Design review of a minibinder against a DUF4783 domain-containing protein

The target is a DUF4783 domain-containing protein from Rhodanobacteraceae.

Target sequence, possibly one domain of the protein: MHRMIAITMLFALLALPAFAQQDAEQQKIAYLIDSVATLQGATFIRNGTEYDAKHAADHMRLKLRFAGSRVKTAEDFITYCGTGSSISGIKYTIRFRDGRVVDSATFLLGKLAEYEIGHEDHALIPPVH

Starting binder sequence: DHIILQMAREIVAKNEKAVREKVKSLGFDPNIPYEDLVELIYLKLMALKDELNEKGGGSAAAA

Predicted complex (target, then binder):
């Protein structure tokens, strides 16, 4: 059999980890945005104005589109899209149904931790190092 | 950064309609607060700055 098959398999193996890692960050970001979009009974405060969950999620999606290469990880998304206004310095906040007010960044970091715990059991350590 | 923020403000002030049309073309409601448009352009400018720094590898020869 040809040695070219072994070389092709080597290139495919080297490519997969980088591709899978990039896709994993996009999945985390999608989870974070969905957590905002589906949060019931909450009010999102941006620059002193109140928004519902749909408008808050759309604002973060829109910022993501303009942030470009600045957002490589879910943590970057929280920093550049979910924390607050870069212009005013005013942090985004969420007022929950029970009246608690929490920084948007704190909420998103909590959701990221939940996502990572839920996926750690499936991909904790590959069988091969 | 004060300079990049001033650039973002000037771009939006001169091109508000075009920026709102871009927002609409991306599938979003173009009727967002003016300050949100400035925020988006600021983010774009900061992203471009970071890309130039990364690609240039500290492009001292260009300066």
């Amino acid at each position: 059999m040809h040695r070219m098959i072994a070389i092709t398999m080597l290139f495919a193996l080297l490519a997969l980890p980088a591709f899978a890692q990039q896709d994993a960050e996009q999945q985390k970001i999608a989870y974070l945005i969905d957590s905002v979009a589906t949060l019931q009974g909450a009010t999102f405060i941006r620059n002193g104005t109140e928004y519902d969950a749909k408008h808050a999620a759309d604002h973060m999606r829109l910022k993501l589109r303009f942030a470009g290469s600045r957002v490589k990880t879910a943590e970057d998304f929280i920093t550049y899209c979910g924390t607050g206004s870069s212009i005013s310095g005013i942090k985004y906040t969420i007022r929950f149904r029970d009246g608690r007010v929490v920084d948007s960044a704190t909420f998103l970091l909590g959701k990221l931790a939940e996502y990572e715990i839920g996926h750690e059991d499936h991909a904790l350590i590959p069988p091969v190092h | 950064d004060h300079i990049i923020l001033q650039m973002a403000r000037e771009i939006v002030a001169k091109n508000e309609k075009a920026v709102r049309e871009k927002v609409k073309s991306l599938g979003f409601d173009p009727n967002i607060p003016y300050e949100d448009l400035v925020e988006l352009i600021y983010l774009k400018l900061m992203a471009l700055k970071d890309e130039l720094n990364e690609k240039g590898g500290g492009s001292a020869a260009a300066a």

Every structure and outcome described here is a computed prediction, and none reflects a measured affinity.

The first variant is E39N+L40Y, in the binder's second helix. Binder Glu39 forms a salt bridge with target Lys63 and hydrogen bonds to the target loop from Ser85 to Ile87, while binder Leu40 rests against target Leu62, Lys63 and Phe66. The variant ranks far lower, and the starting design remains the parent sequence. The model cannot place this binder reliably, so there are no new contacts to interpret. Losing the charge and crowding a leucine site with an aromatic ring are both plausible causes.

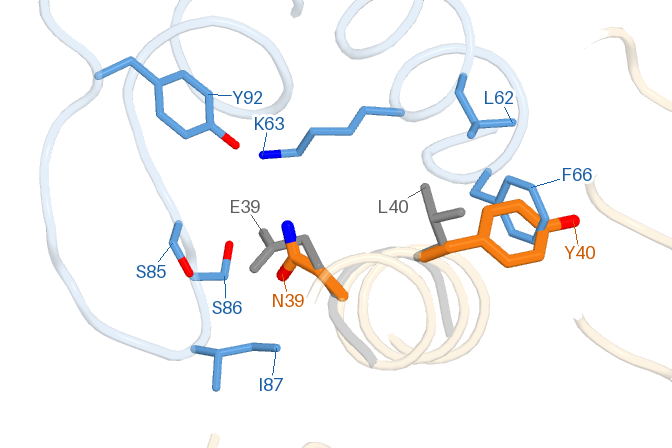
E39N+L40Y is laid onto the parent's pose, with old side chains in gray, new ones in orange, and target residues including Leu62, Lys63, Phe66 and Ser85 to Ile87 in blue. In every panel, a dashed line is a polar contact in that particular model; some don't hold up in repeat predictions, and the text doesn't count them.

E35D shortens an acidic side chain in the second helix that only grazes target Ile87. Predicted binding is essentially unchanged, and the mutation is not kept. Binder Asp35 has the same marginal contact, which suggests that neither acid contributes much here.

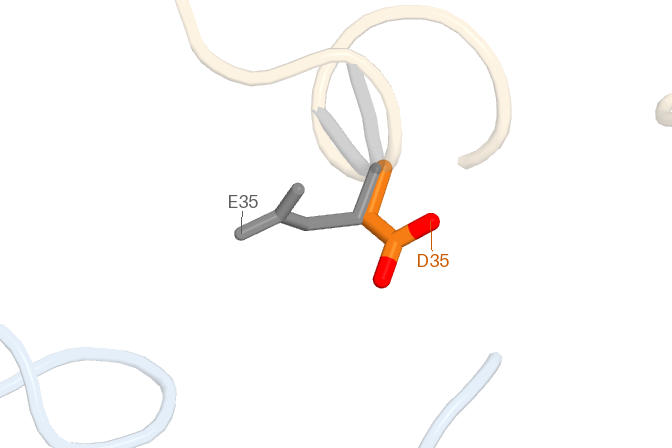
E35D is shown with the old binder laid onto the new pose and no target residue near enough to draw.

F28K+E39S changes the binder's loop and second helix together. Binder Phe28 lies against target Asp58, Arg61 and Leu62, and binder Glu39 joins target Lys63 to the loop around target Ser86. By the model, this variant is far less likely to bind, and the parent sequence stands. The binder adopts a different pose, in which neither new residue holds a consistent contact. Removing the acid at position 39 may be responsible, though placing a lysine near target Arg61 could also be costly.

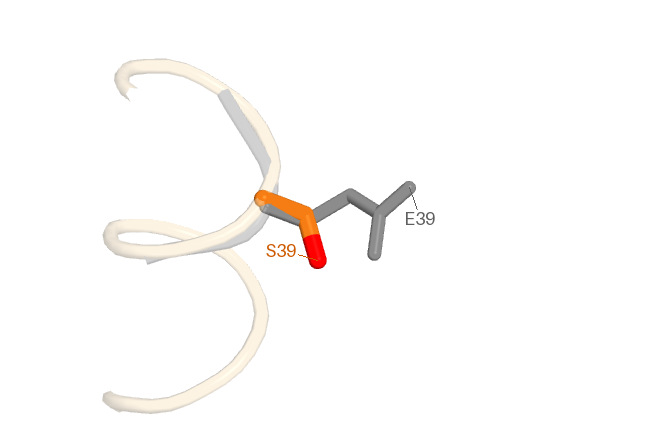
E39S is shown with the old binder laid onto the new pose, without any target residue in drawing range.

E35R+M46G reverses the charge of binder Glu35, at the edge of target Ile87, and removes the side chain of binder Met46, which leans on target Arg70. The predicted effect is neutral, and neither mutation is carried forward. Binder Arg35 reaches target Asn47, and binder Gly46 makes a backbone hydrogen bond to target Arg70. Binder Leu43 and Asp50 also gain packing against target Tyr80 and Arg70, respectively, which may offset the missing methionine.

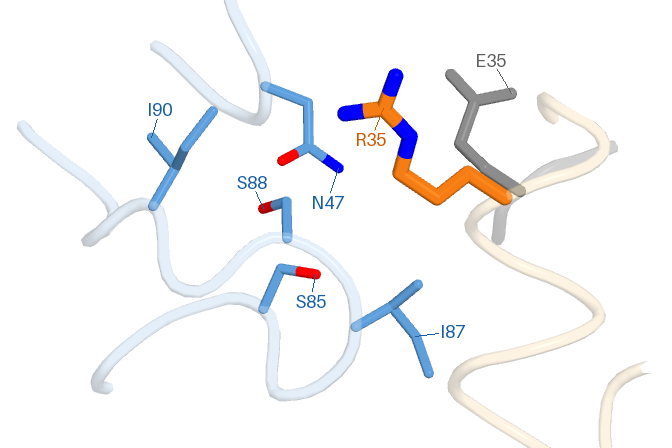
E35R appears with target Asn47, Ser85, Ile87, Ser88 and Ile90.

K44Q replaces a lysine in the second helix that just brushes target Phe66. The modelled interface improves, and this variant becomes the parent sequence. Binder Gln44 packs against target Leu10, Leu14 and Phe66 and hydrogen bonds to the backbone of Leu10, while its own backbone bonds to that of Phe66. Binder Lys22 also gains contact with target Phe11 and Leu14. The likely explanation is that a neutral side chain is easier to bury than a charged one, letting the target's hydrophobic N-terminal helix settle against the binder.

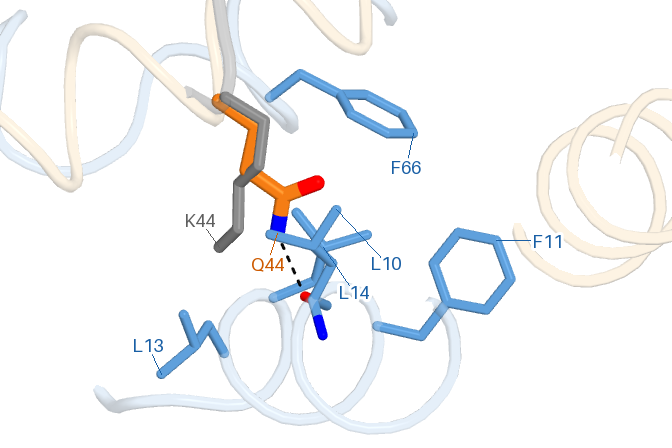
K44Q is shown near target Leu10, Phe11, Leu13, Leu14 and Phe66, with the old binder laid onto the new pose.

E51M alters a binder glutamate farther along the second helix that hydrogen bonds to target Ser69. The variant ranks level with the parent sequence, which is retained. Binder Met51 lies against target Leu16 instead, so a polar contact seems to be traded for a nonpolar one of similar value.

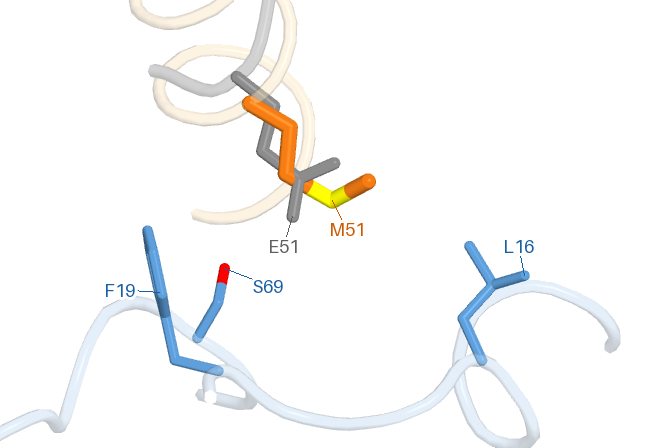
E51M appears with target Leu16, Phe19 and Ser69.

V38M+E39D changes two neighbors in the second helix. Binder Val38 touches target Ile87, and binder Glu39 pairs with target Lys63 while hydrogen bonding to the target's Ser85 to Ile87 loop. Predicted binding is stronger, and both mutations join K44Q in the parent sequence. Binder Met38 stays on target Ile87. Binder Asp39 keeps the salt bridge and the bond to the backbone of target Ser86, though not the other hydrogen bonds. Binder Leu26 and Asp36 gain packing against target Arg65 and Arg46, respectively. A shorter acid may permit a closer fit, or methionine may cover the isoleucine better, but neither mutation is tested alone.

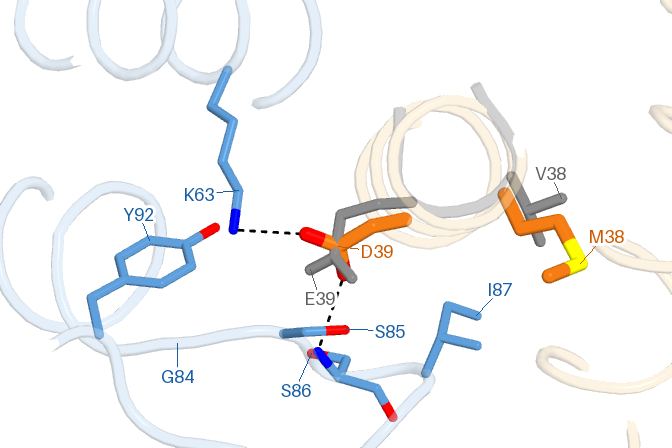
V38M+E39D appears with target Lys63, Gly84 to Ile87, and Tyr92.

E35N removes the charge from binder Glu35, which now sits against target Ile87. The ranking hardly moves, and the parent sequence is kept. Binder Asn35 retains that contact and adds a hydrogen bond to target Ser85. Binder Asp39 loses its salt bridge with target Lys63 but gains hydrogen bonds to target Ser85 and the Ile87 backbone. These changes may balance, implying that the salt bridge can be spared when the acid is well engaged with the loop.

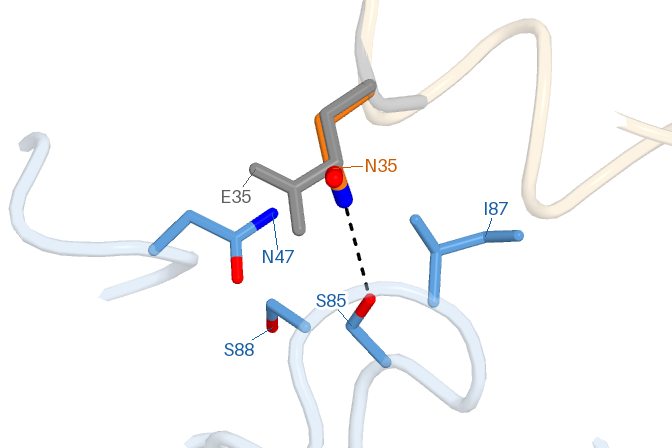
E35N appears with target Asn47, Ser85, Ile87 and Ser88.

E54D shortens binder Glu54, which lies late in the second helix and has only a glancing contact with target Lys72. The model finds the variant about as likely to bind as the parent sequence, and it is not adopted. Binder Asp54 has no persistent partner, and binder Leu26 loses contact with target Arg65. Both lost contacts appear to be peripheral.

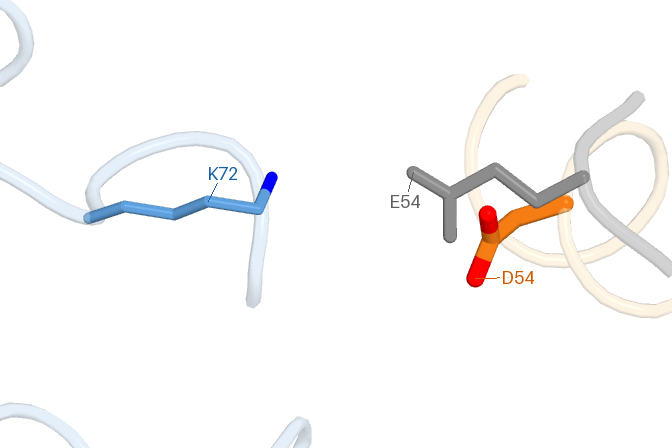
E54D appears with target Lys72.

R9T+N15G falls in the first helix, where binder Arg9 skims target Ile87 and binder Asn15 rests on target Ile7. The predicted effect is strongly negative, and the pair is dropped. Neither new residue stays in contact with the target. Binder Val19, Lys22 and Val23 meet target Phe66 in place of binder Leu26, binder Leu5 leaves target Ile87, and binder Asp39 loses its salt bridge. Glycine and threonine are both less favorable in a helix than the residues they replace, so a disturbed first helix may underlie this rearrangement.

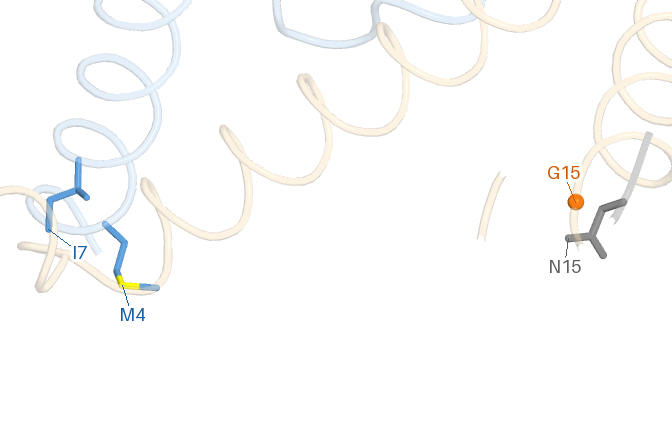
N15G appears with target Met4 and Ile7.

E51V puts a short, branched side chain where binder Glu51 touches and hydrogen bonds to target Ser69. The modelled interface is about as good as before, and the parent sequence stays. Binder Val51 scarcely reaches the serine. Together with E51M, this suggests that the hydrogen bond is dispensable.

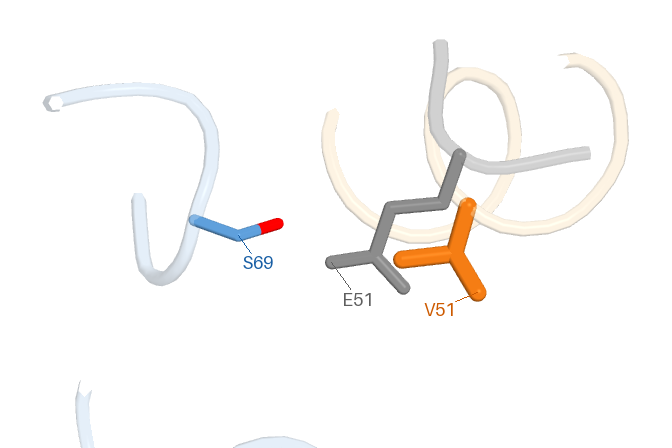
E51V appears with target Ser69.

L5Q introduces a polar residue early in the first helix, where binder Leu5 contacts target Ile87. Predicted binding holds steady, and the mutation is not retained. Binder Gln5 still lies against the isoleucine and adds a hydrogen bond to the backbone of target Ser86, perhaps making up for its lower hydrophobicity.

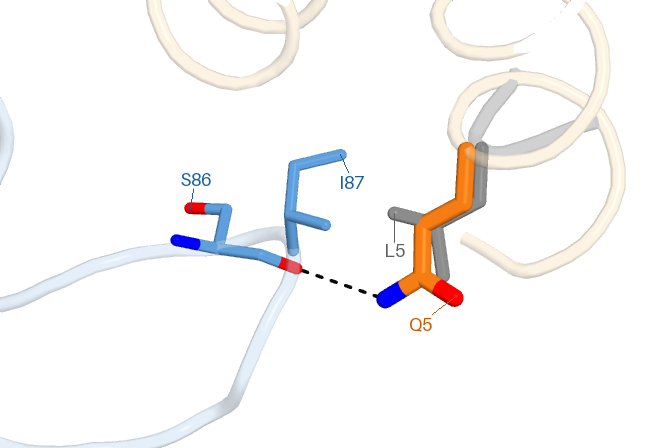
L5Q appears with target Ser86 and Ile87.

D36Y+M46Q changes two sites on the second helix. Binder Asp36 forms a salt bridge with target Arg46 and touches target His59, while binder Met46 lies along target Arg70. This variant ranks lower and is set aside. Binder Tyr36 contacts target His59 and Lys63 and hydrogen bonds to the His59 backbone, but the salt bridges from binder positions 36 and 39 are both gone. Binder Gln46 still meets target Arg70. Since binder position 46 accepts glycine in an earlier pairing, losing the acid at position 36 is the likelier cause.

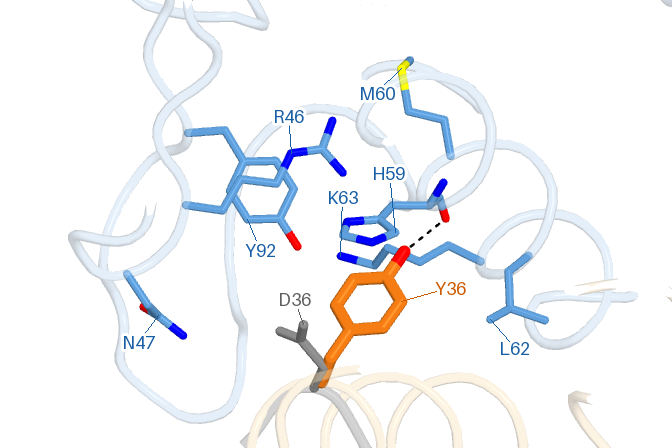
D36Y appears with target residues including Arg46, Asn47, His59 and Lys63.

N15V+L26E changes two residues of the first helix: binder Asn15, on target Ile7, and binder Leu26, on target Arg65 and Phe66. Predicted binding is much weaker, and neither mutation is kept. Binder Val15 finds no lasting partner, while binder Glu26 forms a salt bridge with target Arg65 but leaves target Phe66. As in R9T+N15G, binder Val19, Lys22 and Val23 move onto that ring, binder Leu5 leaves target Ile87, and binder Asp39 loses its salt bridge. The shared pattern suggests that Asn15 helps to position the first helix, though a charge at the leucine site could also contribute.

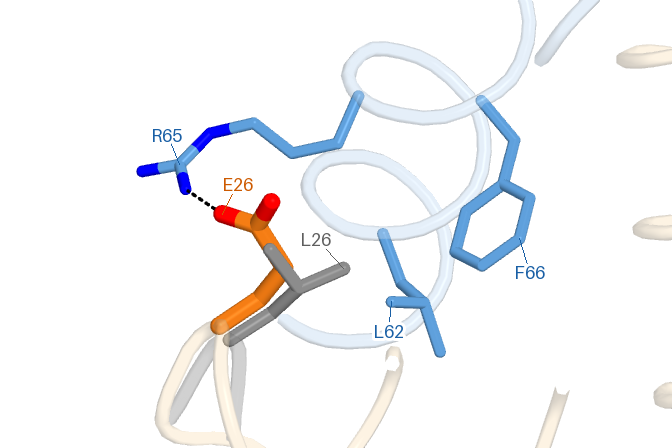
L26E appears with target Leu62, Arg65 and Phe66.

E35F+D36N replaces adjacent binder acids, Glu35 against target Ile87 and Asp36 against target Arg46 and His59. The modelled interface deteriorates, so the parent sequence is unchanged. Binder Phe35 covers target Ile87 and Ser88, whereas binder Asn36 only brushes target Asn47, Tyr51 and His59. Binder Asp39 trades its salt bridge for hydrogen bonds, as it does without penalty in E35N. Asparagine is close to aspartate in size, which points to the lost charge pairing with target Arg46, although a cost from the phenylalanine cannot be excluded.

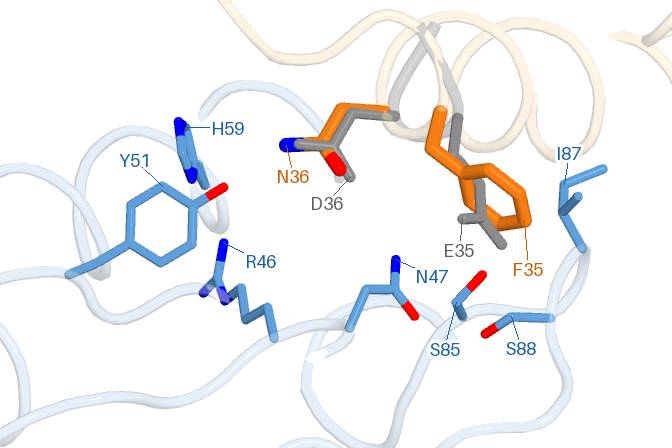
E35F+D36N appears with target Arg46, Asn47, Tyr51, His59, Ser85, Ile87 and Ser88.

K22Y+Q44A alters one residue in each helix. Binder Lys22 rests on target Phe11 and Leu14, and binder Gln44 contacts target Leu10, Leu14 and Phe66, with a hydrogen bond to the Leu10 backbone. The predicted effect is neutral, and the pair is not adopted. Binder Tyr22 lies against target Phe11 and Phe66, and binder Ala44 still touches both leucines. This fits the idea that K44Q helps mainly by removing the lysine, although the tyrosine may be compensating for the lost glutamine contacts.

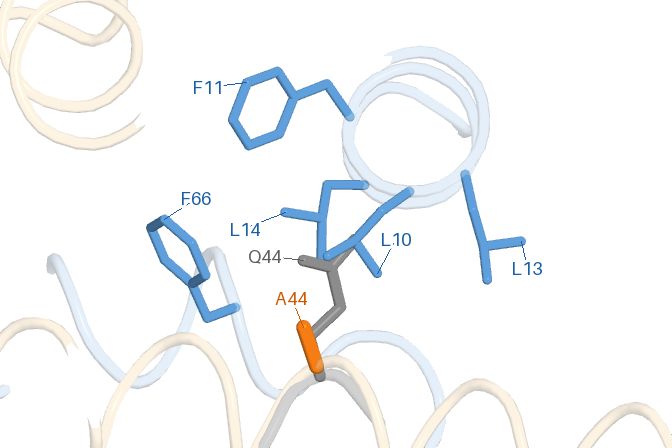
Q44A appears with target Leu10, Phe11, Leu13, Leu14 and Phe66.

D36V+M38Y replaces binder Asp36, which pairs with target Arg46 and touches target His59, and binder Met38, which sits on target Ile87. The variant ranks far lower, and the parent sequence stands. Binder Tyr38 keeps the isoleucine contact, but binder Val36 has no consistent partner. The missing salt bridge is again a likely cause, and the larger drop may reflect valine's branched shape or the bulk of the tyrosine.

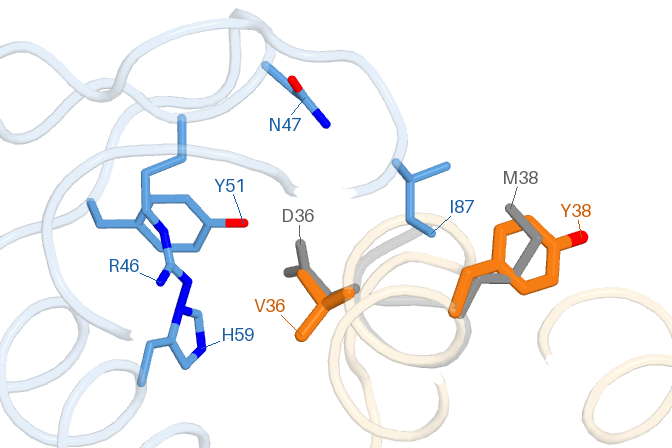
D36V+M38Y appears with target Arg46, Asn47, Tyr51, His59 and Ile87.

The best design overall is V38M+E39D+K44Q. It ranks far higher than the starting design, and its interface is predicted with confidence.

Final binder sequence: DHIILQMAREIVAKNEKAVREKVKSLGFDPNIPYEDLMDLIYLQLMALKDELNEKGGGSAAAA

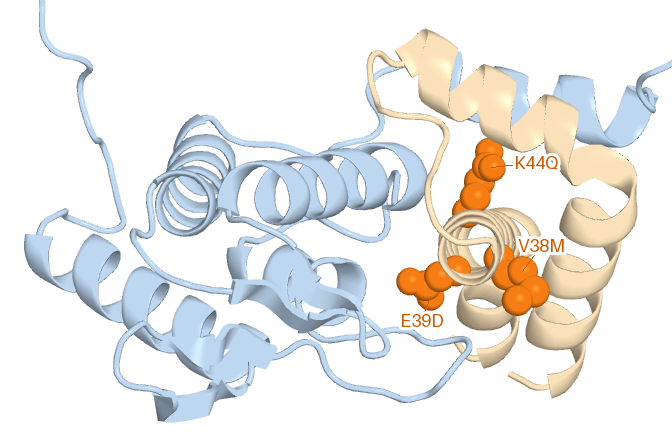
The final complex is shown with the target in pale blue, the binder in pale orange, and the side chains changed by V38M+E39D+K44Q as orange spheres.

The predictions favor a binder with two acids on its second helix: aspartate at position 36 for target Arg46, and an acid at 39 for target Lys63 and the Ser85 to Ile87 loop. Every variant lacking either acid ranks lower, although each also carries a second mutation. The best combination tried at 38 and 39 is methionine, against target Ile87, with aspartate. Binder position 44 appears to suit an uncharged side chain such as glutamine, which can lie against target Leu10 and Leu14.

Hydrophobic residues at binder positions 26, 28 and 40 cover the target helix around Leu62 and Phe66, and the modelled results favor keeping them, along with Arg9 and Asn15 in the binder's first helix. This evidence also comes from paired mutations. Binder positions 5, 35, 51 and 54 accept substitutions with little predicted effect. The changes to avoid, by the model, are neutral residues at 36 or 39, lysine at 44, and probably charges at 26 or 28, tyrosine at 40, and helix-weakening residues at 9 and 15.